# Antibody variants against a Mesorhizobium DUF982 protein

The target was a DUF982 domain-containing protein from an unclassified Mesorhizobium.

Target sequence: MNDRIFDSPVFVNSGGSLVQEIADLEDALEFLYEWPKERRGVSYQTALRACQRAFDSDYPLSAARQAFCGFAKTAKIHQEVTGAILWVVPEGRSRSGGLVT

Starting antibody Fv: VH: QVQLKESGPGLVAPSQSLSITCTVSGFSLTDYGVHWVRQPPGKGLEWLGVIGSDGSTTYNSALMSRVSISKDNSKSQVFLKMKSLQTDDTAMYYCARHSVLDDPDDDDRTYWGQGTSVTVSS VL: QAVVTQESALTTSPGETVTLTCRSSTGAVRQLNLPNWVQEKPDHLFTGLIGGTSGRQPGVPARFSGSLIGDKAALTITGAQTEDEAIYFCALSHKGVRVFGGGTKLTVL

Computed backbone of the complex, before any changes:
Amino acid sequence: MNDRIFDSPVFVNSGGSLVQEIADLEDALEFLYEWPKERRGVSYQTALRACQRAFDSDYPLSAARQAFCGFAKTAKIHQEVTGAILWVVPEGRSRSGGLVT
Amino acid sequence: QVQLKESGPGLVAPSQSLSITCTVSGFSLTDYGVHWVRQPPGKGLEWLGVIGSDGSTTYNSALMSRVSISKDNSKSQVFLKMKSLQTDDTAMYYCARHSVLDDPDDDDRTYWGQGTSVTVSS
Amino acid sequence: QAVVTQESALTTSPGETVTLTCRSSTGAVRQLNLPNWVQEKPDHLFTGLIGGTSGRQPGVPARFSGSLIGDKAALTITGAQTEDEAIYFCALSHKGVRVFGGGTKLTVL
Repeated sequence: MNDRIFDSPVFVNSGGSLVQEIADLEDALEFLYEWPKERRGVSYQTALRACQRAFDSDYPLSAARQAFCGFAKTAKIHQEVTGAILWVVPEGRSRSGGLVT
Repeated sequence: QVQLKESGPGLVAPSQSLSITCTVSGFSLTDYGVHWVRQPPGKGLEWLGVIGSDGSTTYNSALMSRVSISKDNSKSQVFLKMKSLQTDDTAMYYCARHSVLDDPDDDDRTYWGQGTSVTVSS
Repeated sequence: QAVVTQESALTTSPGETVTLTCRSSTGAVRQLNLPNWVQEKPDHLFTGLIGGTSGRQPGVPARFSGSLIGDKAALTITGAQTEDEAIYFCALSHKGVRVFGGGTKLTVL
């Protein structure tokens, strides 16, 4: 059982019409490790540190989620979930639900 | 300066319980987790568990029925308790603050305690 | 569960480059596994060298570097020195549980 699942997923749109679901620390770290090096500012470093520490049980899971949200907002990729929900098909995975504004 | 220092009983009889205290200085237990590791004589390292900054704990699955980690943030102390000791629990016991970061600064260094020797002897 | 495997011993000479490796039984070592390299010198003196894949810790000599090579985490010592004779442990994280390798005894002749 993976007990590093976020209380609620974070949705991001990093370019294009698809919204990606970040449901756990593993998703968050994979996203951060693939983020372009030239765009790794302070909010990125904060999120990476928080997620790494939480993954190794050194930091609260909810605080890591909040730090990742902060990074996503600063990078202007955070997708707010309000009212209506659209199904999002994550790359290479089964379907999951999400809202696109 | 960041320091961790273990204090334990030295000698313990089989079937008894072990209590080791890790006293930290130079950082707050509300900001960092503390790991416990042991090294049996002539052998490698065995991770025992961690207590996170929020007090959450994770344990080595092979030992989790016998191991308990707690802390007192106000006293800067972390406690390892281990029950039902046997002779193969003889080891050096360490507390450590580990850094797993790809870009660590001076505040994110790994620090190890000096260790405390525990002998389980009948 | 997960087993972390290191070379049991390696021998090198001063000035040479040596690479120690760290393999996981669960599959290829990725950045997610948060590799960590620690040096043990006599009298149980433990020093953290590398955190994450390549994060050389402050105060660690520049000759030490971490990387991922193929399916393994790697610690490379470029221009080994006689004081580098030590036991080197790697640790990998698997779902919040940290697992140490058996350690590599590095001899520098």

All structures and effects here were computed, with each outcome drawn from a comparison of predicted interfaces and none from measurement.

## Around target S57 and D58

The first variant, H:V50H in CDR-H2, performed in silico about as well as the template, meaning the best design so far. (H: and L: mark the heavy and light chains, each numbered sequentially; target residues have no prefix.) Valine had only grazed D56 and S57, whereas histidine rested against S57 and D58. The closer contact brought no advantage, and valine stayed.

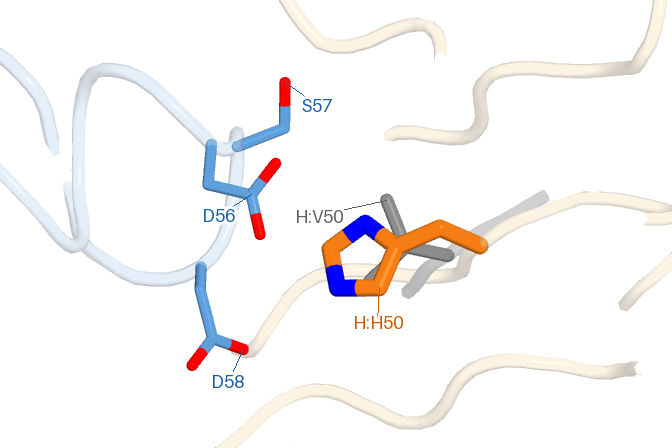
H:V50H beside target D56, S57 and D58, with the old side chain gray, the new one orange and target residues blue. Throughout, dashed lines are the polar contacts of just the one model drawn; the description keeps to bonds found in a majority of the models.

H:G33Y, in CDR-H1, was expected to reduce affinity and was dropped. Glycine had lain at the edge of D58, and with tyrosine the complex could not be modelled reliably. The ring may have been too bulky for this spot.

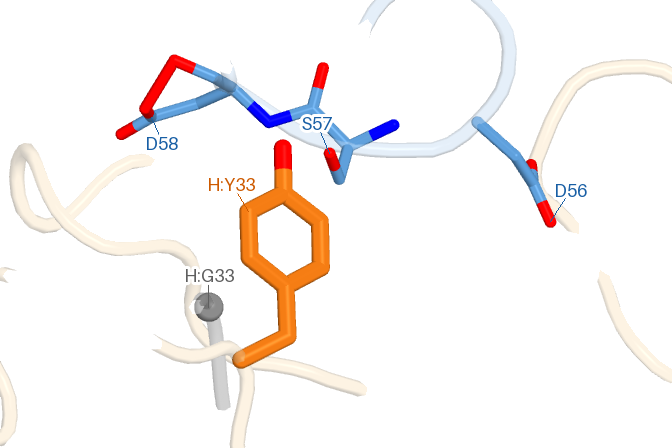
H:G33Y with target D56, S57 and D58.

At the same position, H:G33S left predicted affinity essentially unchanged. Serine fitted against S57 and hydrogen-bonded to D58 and the D56 backbone, while the backbones of H:S53 and S57 also bonded. However, H:D54 lost contact with P60 and L:R30 lost its salt bridge to E26. Gains and losses may have cancelled, and glycine was retained.

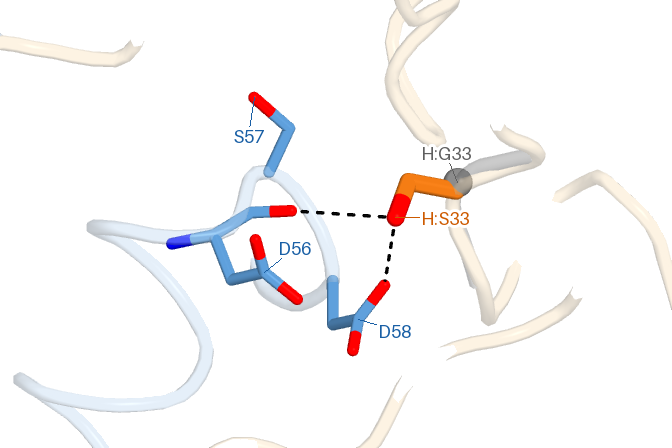
H:G33S near target D56, S57 and D58, with the old binder laid onto the new pose.

## CDR-L3 and CDR-H2 along target residues 55 to 60

L:S93D underperformed the template in silico. The CDR-L3 serine had hydrogen-bonded to D56, and the aspartate variant had no dependable binding geometry. Placing one carboxylate beside another was probably unfavorable.

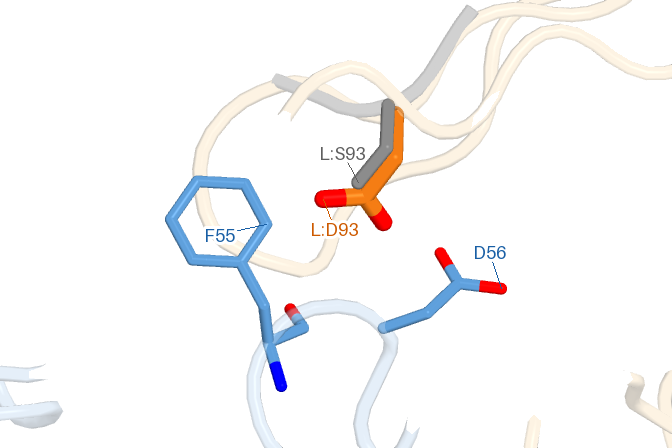
L:S93D near target F55 and D56, with the variant laid onto the earlier design's pose.

With H:S53Y in CDR-H2, affinity was expected to fall. Serine had skimmed D58, Y59 and P60, but the tyrosine variant could not be placed with confidence. A large ring may not have fitted so close to the target loop.

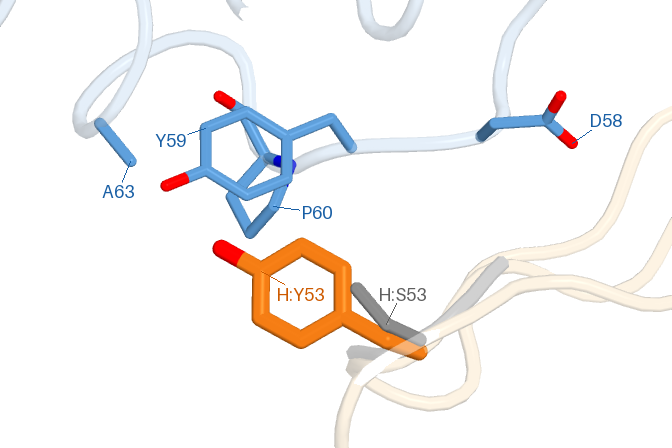
H:S53Y near target D58, Y59, P60 and A63, with the variant laid onto the earlier design's pose.

Next door, H:G52L underperformed in silico. Glycine had made only faint contact with S57 and D58, and leucine left the binding mode uncertain. Its long, branched side chain may have crowded the loop.

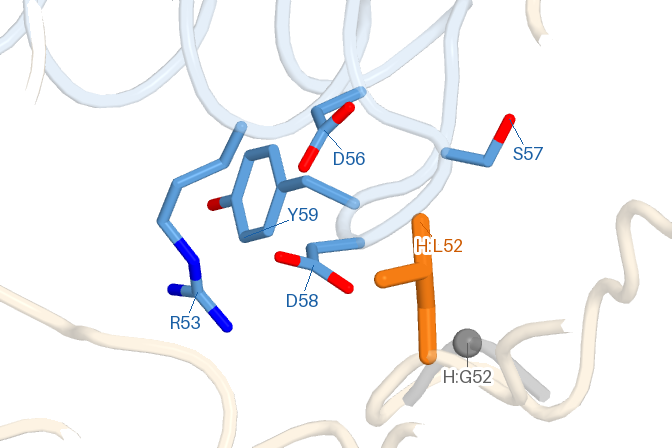
H:G52L near target R53, D56, S57, D58 and Y59, with the variant laid onto the earlier design's pose.

Reduced affinity was the prediction for L:G96T. This CDR-L3 glycine had brushed F55, D56 and S57, and no trustworthy complex emerged with threonine. A β-branched residue adds bulk and restricts the backbone, and either could have mattered. The starting design remained the template.

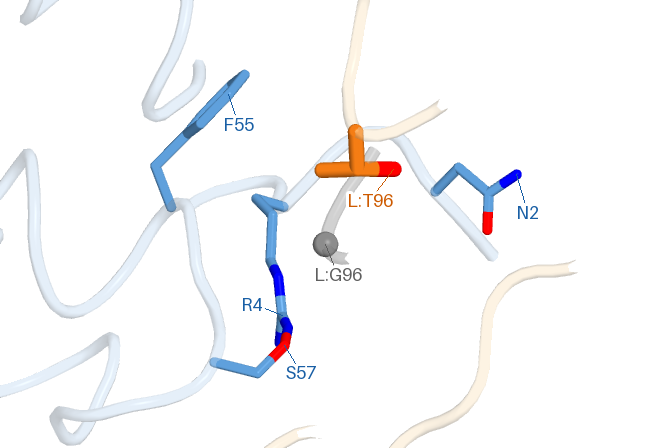
L:G96T with target N2, R4, F55 and S57.

## CDR-H3 and neighboring loops

H:L101Q, in CDR-H3, was expected to enhance affinity and became the template. Leucine had lain against R49 and Q52 on a target helix. Glutamine kept only the R49 contact, while the L:G96 backbone gained a hydrogen bond to S57. Leucine may have suited this polar surface poorly, or the benefit may have come from a small shift across the interface.

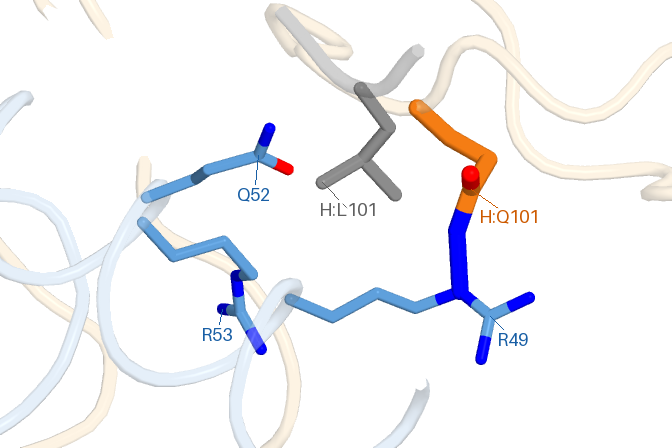
H:L101Q with target R49, Q52 and R53.

L:H94F underperformed in silico and was set aside. The CDR-L3 histidine had no persistent contact with the target, yet phenylalanine left the complex poorly defined. The contacts did not explain this result.

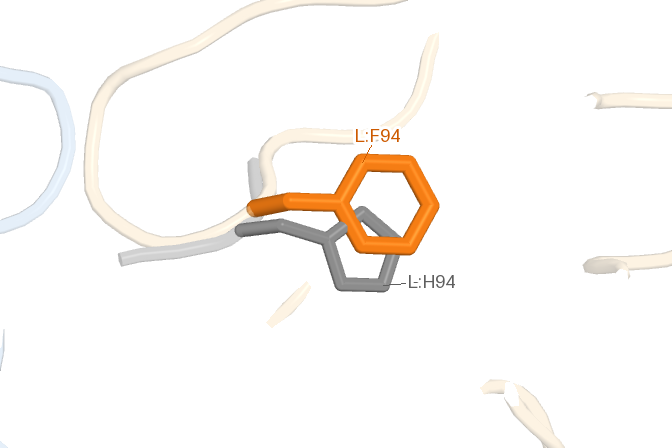
L:H94F, with no target residue close enough to be drawn.

H:S53T outperformed the template in silico and was carried forward. Serine had loosely approached R53 and D58 to P60. With threonine, the backbone hydrogen-bonded to that of D58, although L:L34 lost contact with D56. An extra methyl group may have steadied the loop without the crowding suspected for tyrosine.

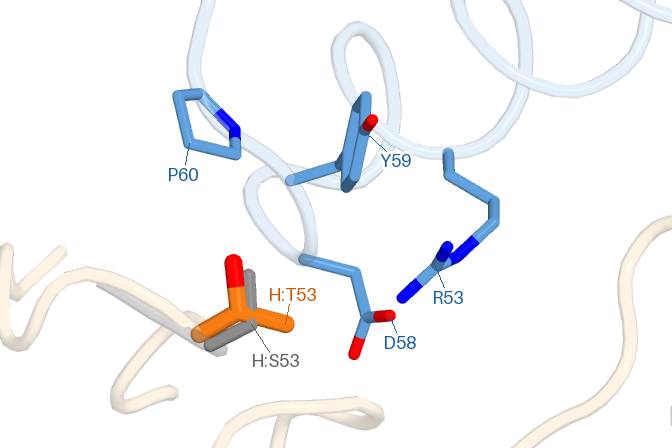
H:S53T with target R53, D58, Y59 and P60.

For H:H98F, the prediction was enhanced affinity, and it joined the template. Neither residue at this CDR-H3 position made lasting contact with the target. Any benefit was presumably indirect, perhaps through better packing at the base of the loop.

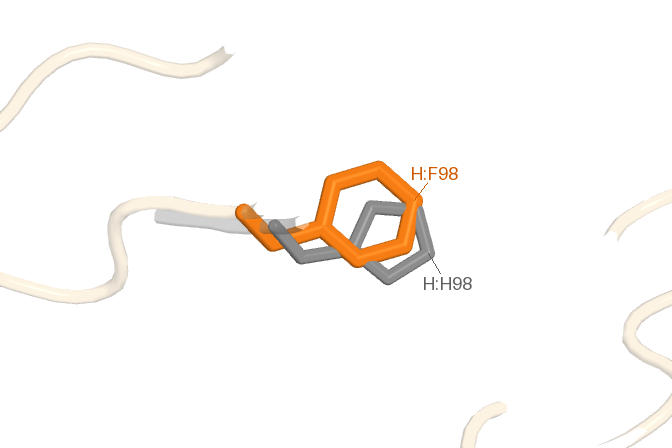
H:H98F, with no target residue near enough to be shown.

## The light-chain contacts and heavy-chain loops together

A variant combining H:T110D, L:Q31P and L:S93L underperformed by a wide margin in silico and was discarded. H:110 remained off the target, and the CDR-L1 proline lay against Y33 as glutamine had. Leucine at L:93 touched F55 and D56 but could not reproduce serine's hydrogen bond to D56. The L:R30–E26 salt bridge and the L:G96–S57 bond also disappeared, while H:V100 gained contact with D56. The lost polar bonds offered a plausible cause, but no single substitution could be blamed.

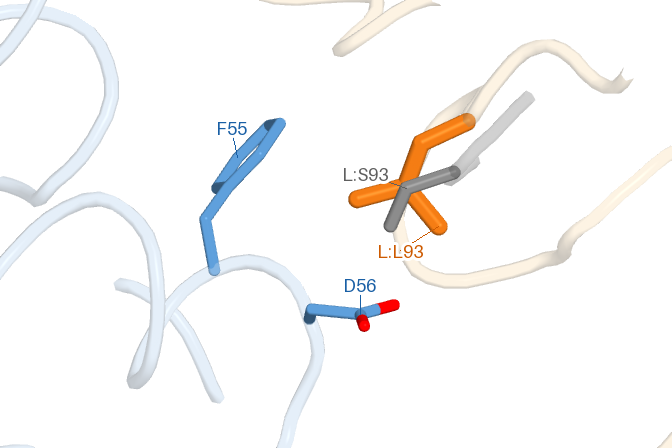
L:S93L with target F55 and D56.

Together, H:T58Y, H:D103H and L:Q31D were expected to reduce affinity, so the template stood. In CDR-H2, tyrosine replaced threonine's hydrogen bond to S57 with simple packing. The new CDR-H3 histidine just reached Q45, where aspartate had made no steady contact, and L:D31 still met Y33. H:V100 gained contact with D56, and L:L32 lost contact with E26. An added negative charge near the acidic E26 and E30 may have hurt, though this was not tested alone.

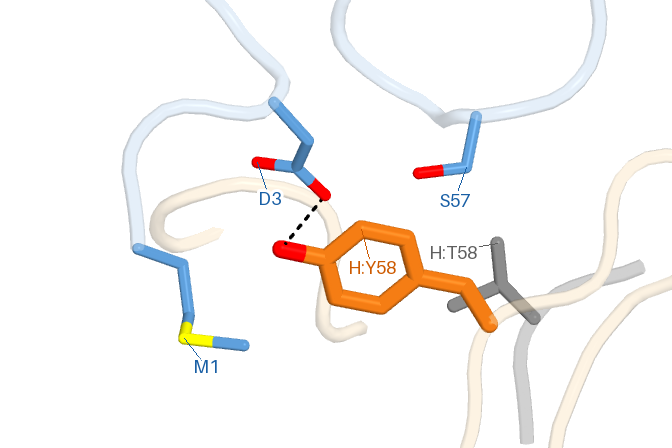
H:T58Y with target M1, D3 and S57.

## The R49 helix and the loop beyond it

The combination of H:G52P, H:Q101Y and H:D103E outperformed the template in silico and replaced it. Proline nestled against D58 and Y59, where glycine had offered little, so its compact ring apparently fitted where leucine had not. Tyrosine extended the H:101 contact from R49 to R53, and the previously unengaged H:103 bonded to R49 through its backbone.

H:D105 also gained a salt bridge to R49, and H:H35 a hydrogen bond to D58. The H:T53–D58 backbone bond and the H:V100–Q52 contact were lost. Credit belonged to the three substitutions as a set.

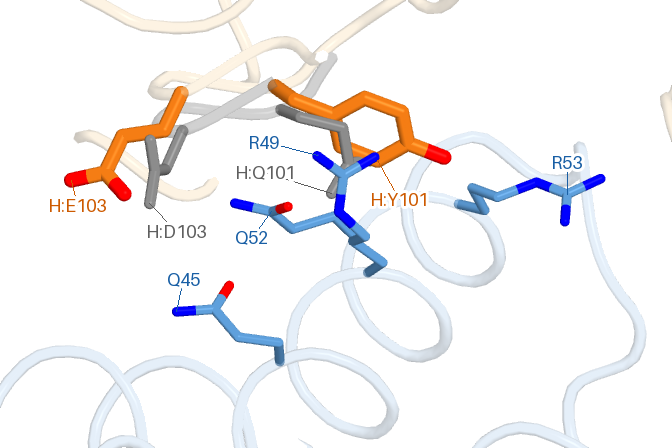
H:Q101Y and H:D103E with target Q45, R49, Q52 and R53.

H:Y101F matched the template in silico and was not adopted. Phenylalanine lay against R49 and R53 just as tyrosine had, so the hydroxyl appeared dispensable. Both H:E103 and H:D105 lost their bonds to R49 without evident cost.

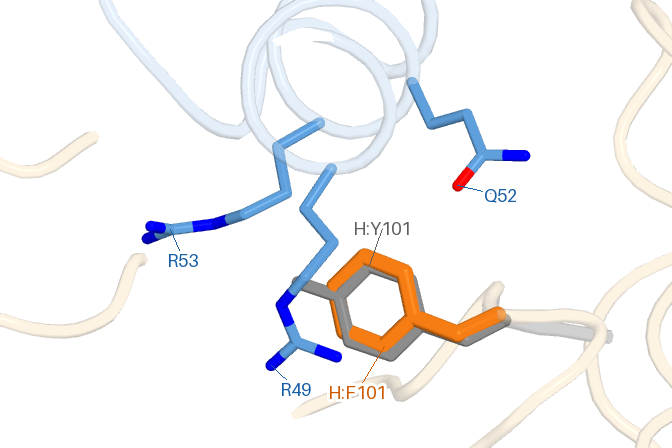
H:Y101F with target R49, Q52 and R53.

H:P52G, H:Y101L and L:Q31Y in combination were expected to reduce affinity sharply and were rejected. Glycine gave up proline's snug contact with D58 and Y59, leucine met R49 and Q52 but not R53, and the light-chain tyrosine touched E30 as well as Y33. The H:H35–D58, H:T58–S57 and H:E103–R49 contacts vanished. New backbone bonds from H:T53 to D58 and H:D102 to Q52, and contact between H:V100 and D56, did not compensate. Losing proline and restoring leucine may both have contributed, but neither was separated from L:Q31Y.

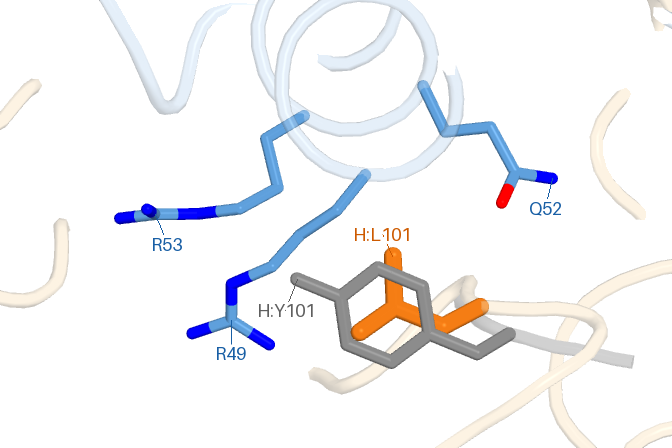
H:Y101L with target R49, Q52 and R53.

No appreciable change in affinity was expected from H:Y32D in CDR-H1, and tyrosine stayed. It had only skirted R53, and aspartate remained similarly peripheral to R53 and D58, forming no salt bridge. The H:H35–D58 bond was lost with little consequence.

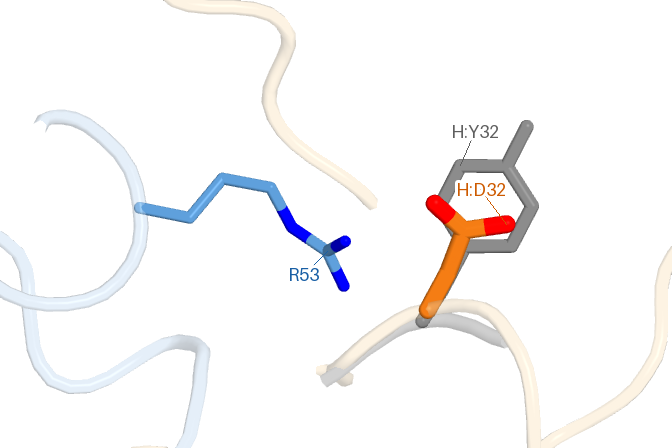
H:Y32D with target R53.

H:Y101G performed on a par with the template in silico, which was kept. Glycine surrendered the ring's contacts with R49 and R53 and only grazed R49 and Q52, and the H:E103–R49 bond was lost. However, H:V100 settled against Q52 and D56, and H:D108 against R49. Neighbors seemed able to compensate, which argued against the ring being essential.

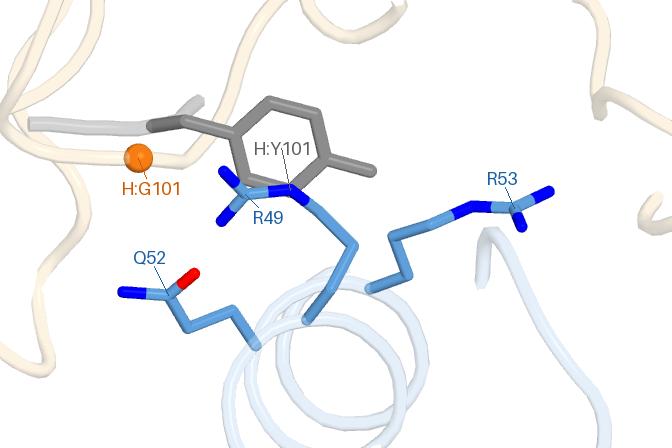
H:Y101G with target R49, Q52 and R53.

## What the predictions favor

The best design carried H:G52P, H:S53T, H:H98F, H:L101Y and H:D103E, with an unchanged light chain. It far outperformed the starting design in silico, and its interface was modelled with confidence.

Final sequence: VH: QVQLKESGPGLVAPSQSLSITCTVSGFSLTDYGVHWVRQPPGKGLEWLGVIPTDGSTTYNSALMSRVSISKDNSKSQVFLKMKSLQTDDTAMYYCARFSVYDEPDDDDRTYWGQGTSVTVSS VL: QAVVTQESALTTSPGETVTLTCRSSTGAVRQLNLPNWVQEKPDHLFTGLIGGTSGRQPGVPARFSGSLIGDKAALTITGAQTEDEAIYFCALSHKGVRVFGGGTKLTVL

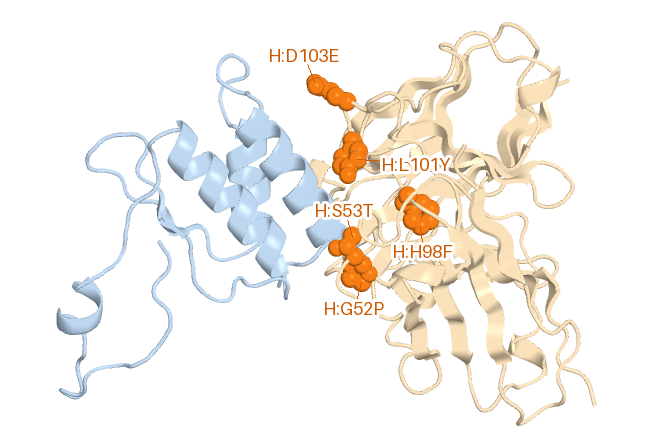
The whole final complex, with the target pale blue, the binder pale orange and side chains that differ from the start as orange spheres.

The predictions favored charges that complemented the target: H:D105 and H:D108 at R49, L:R30 at E26 and E30, and L:R98 at D56. Nearby, L:L32 and L:L34 supplied nonpolar surface against F55, and L:Q31 lay against Y33. D56 was best served by a small hydrogen-bond donor at L:93, and S57 by the backbone of glycine at L:96.

Along S57 to P60, the models preferred compact residues: glycine or serine at H:33, threonine at H:53 and, within its combination, proline at H:52. Facing R49 and R53, H:101 accepted tyrosine, phenylalanine or glycine, while glutamine did better than leucine. Away from the target, they favored phenylalanine at H:98 and histidine at L:94.

The predictions argued against bulky side chains at H:33, H:52 and H:53, threonine at L:96, and an acid at L:93 beside D56. They also gave no reason to prize an added contact for its own sake, since several came and went without changing the outcome.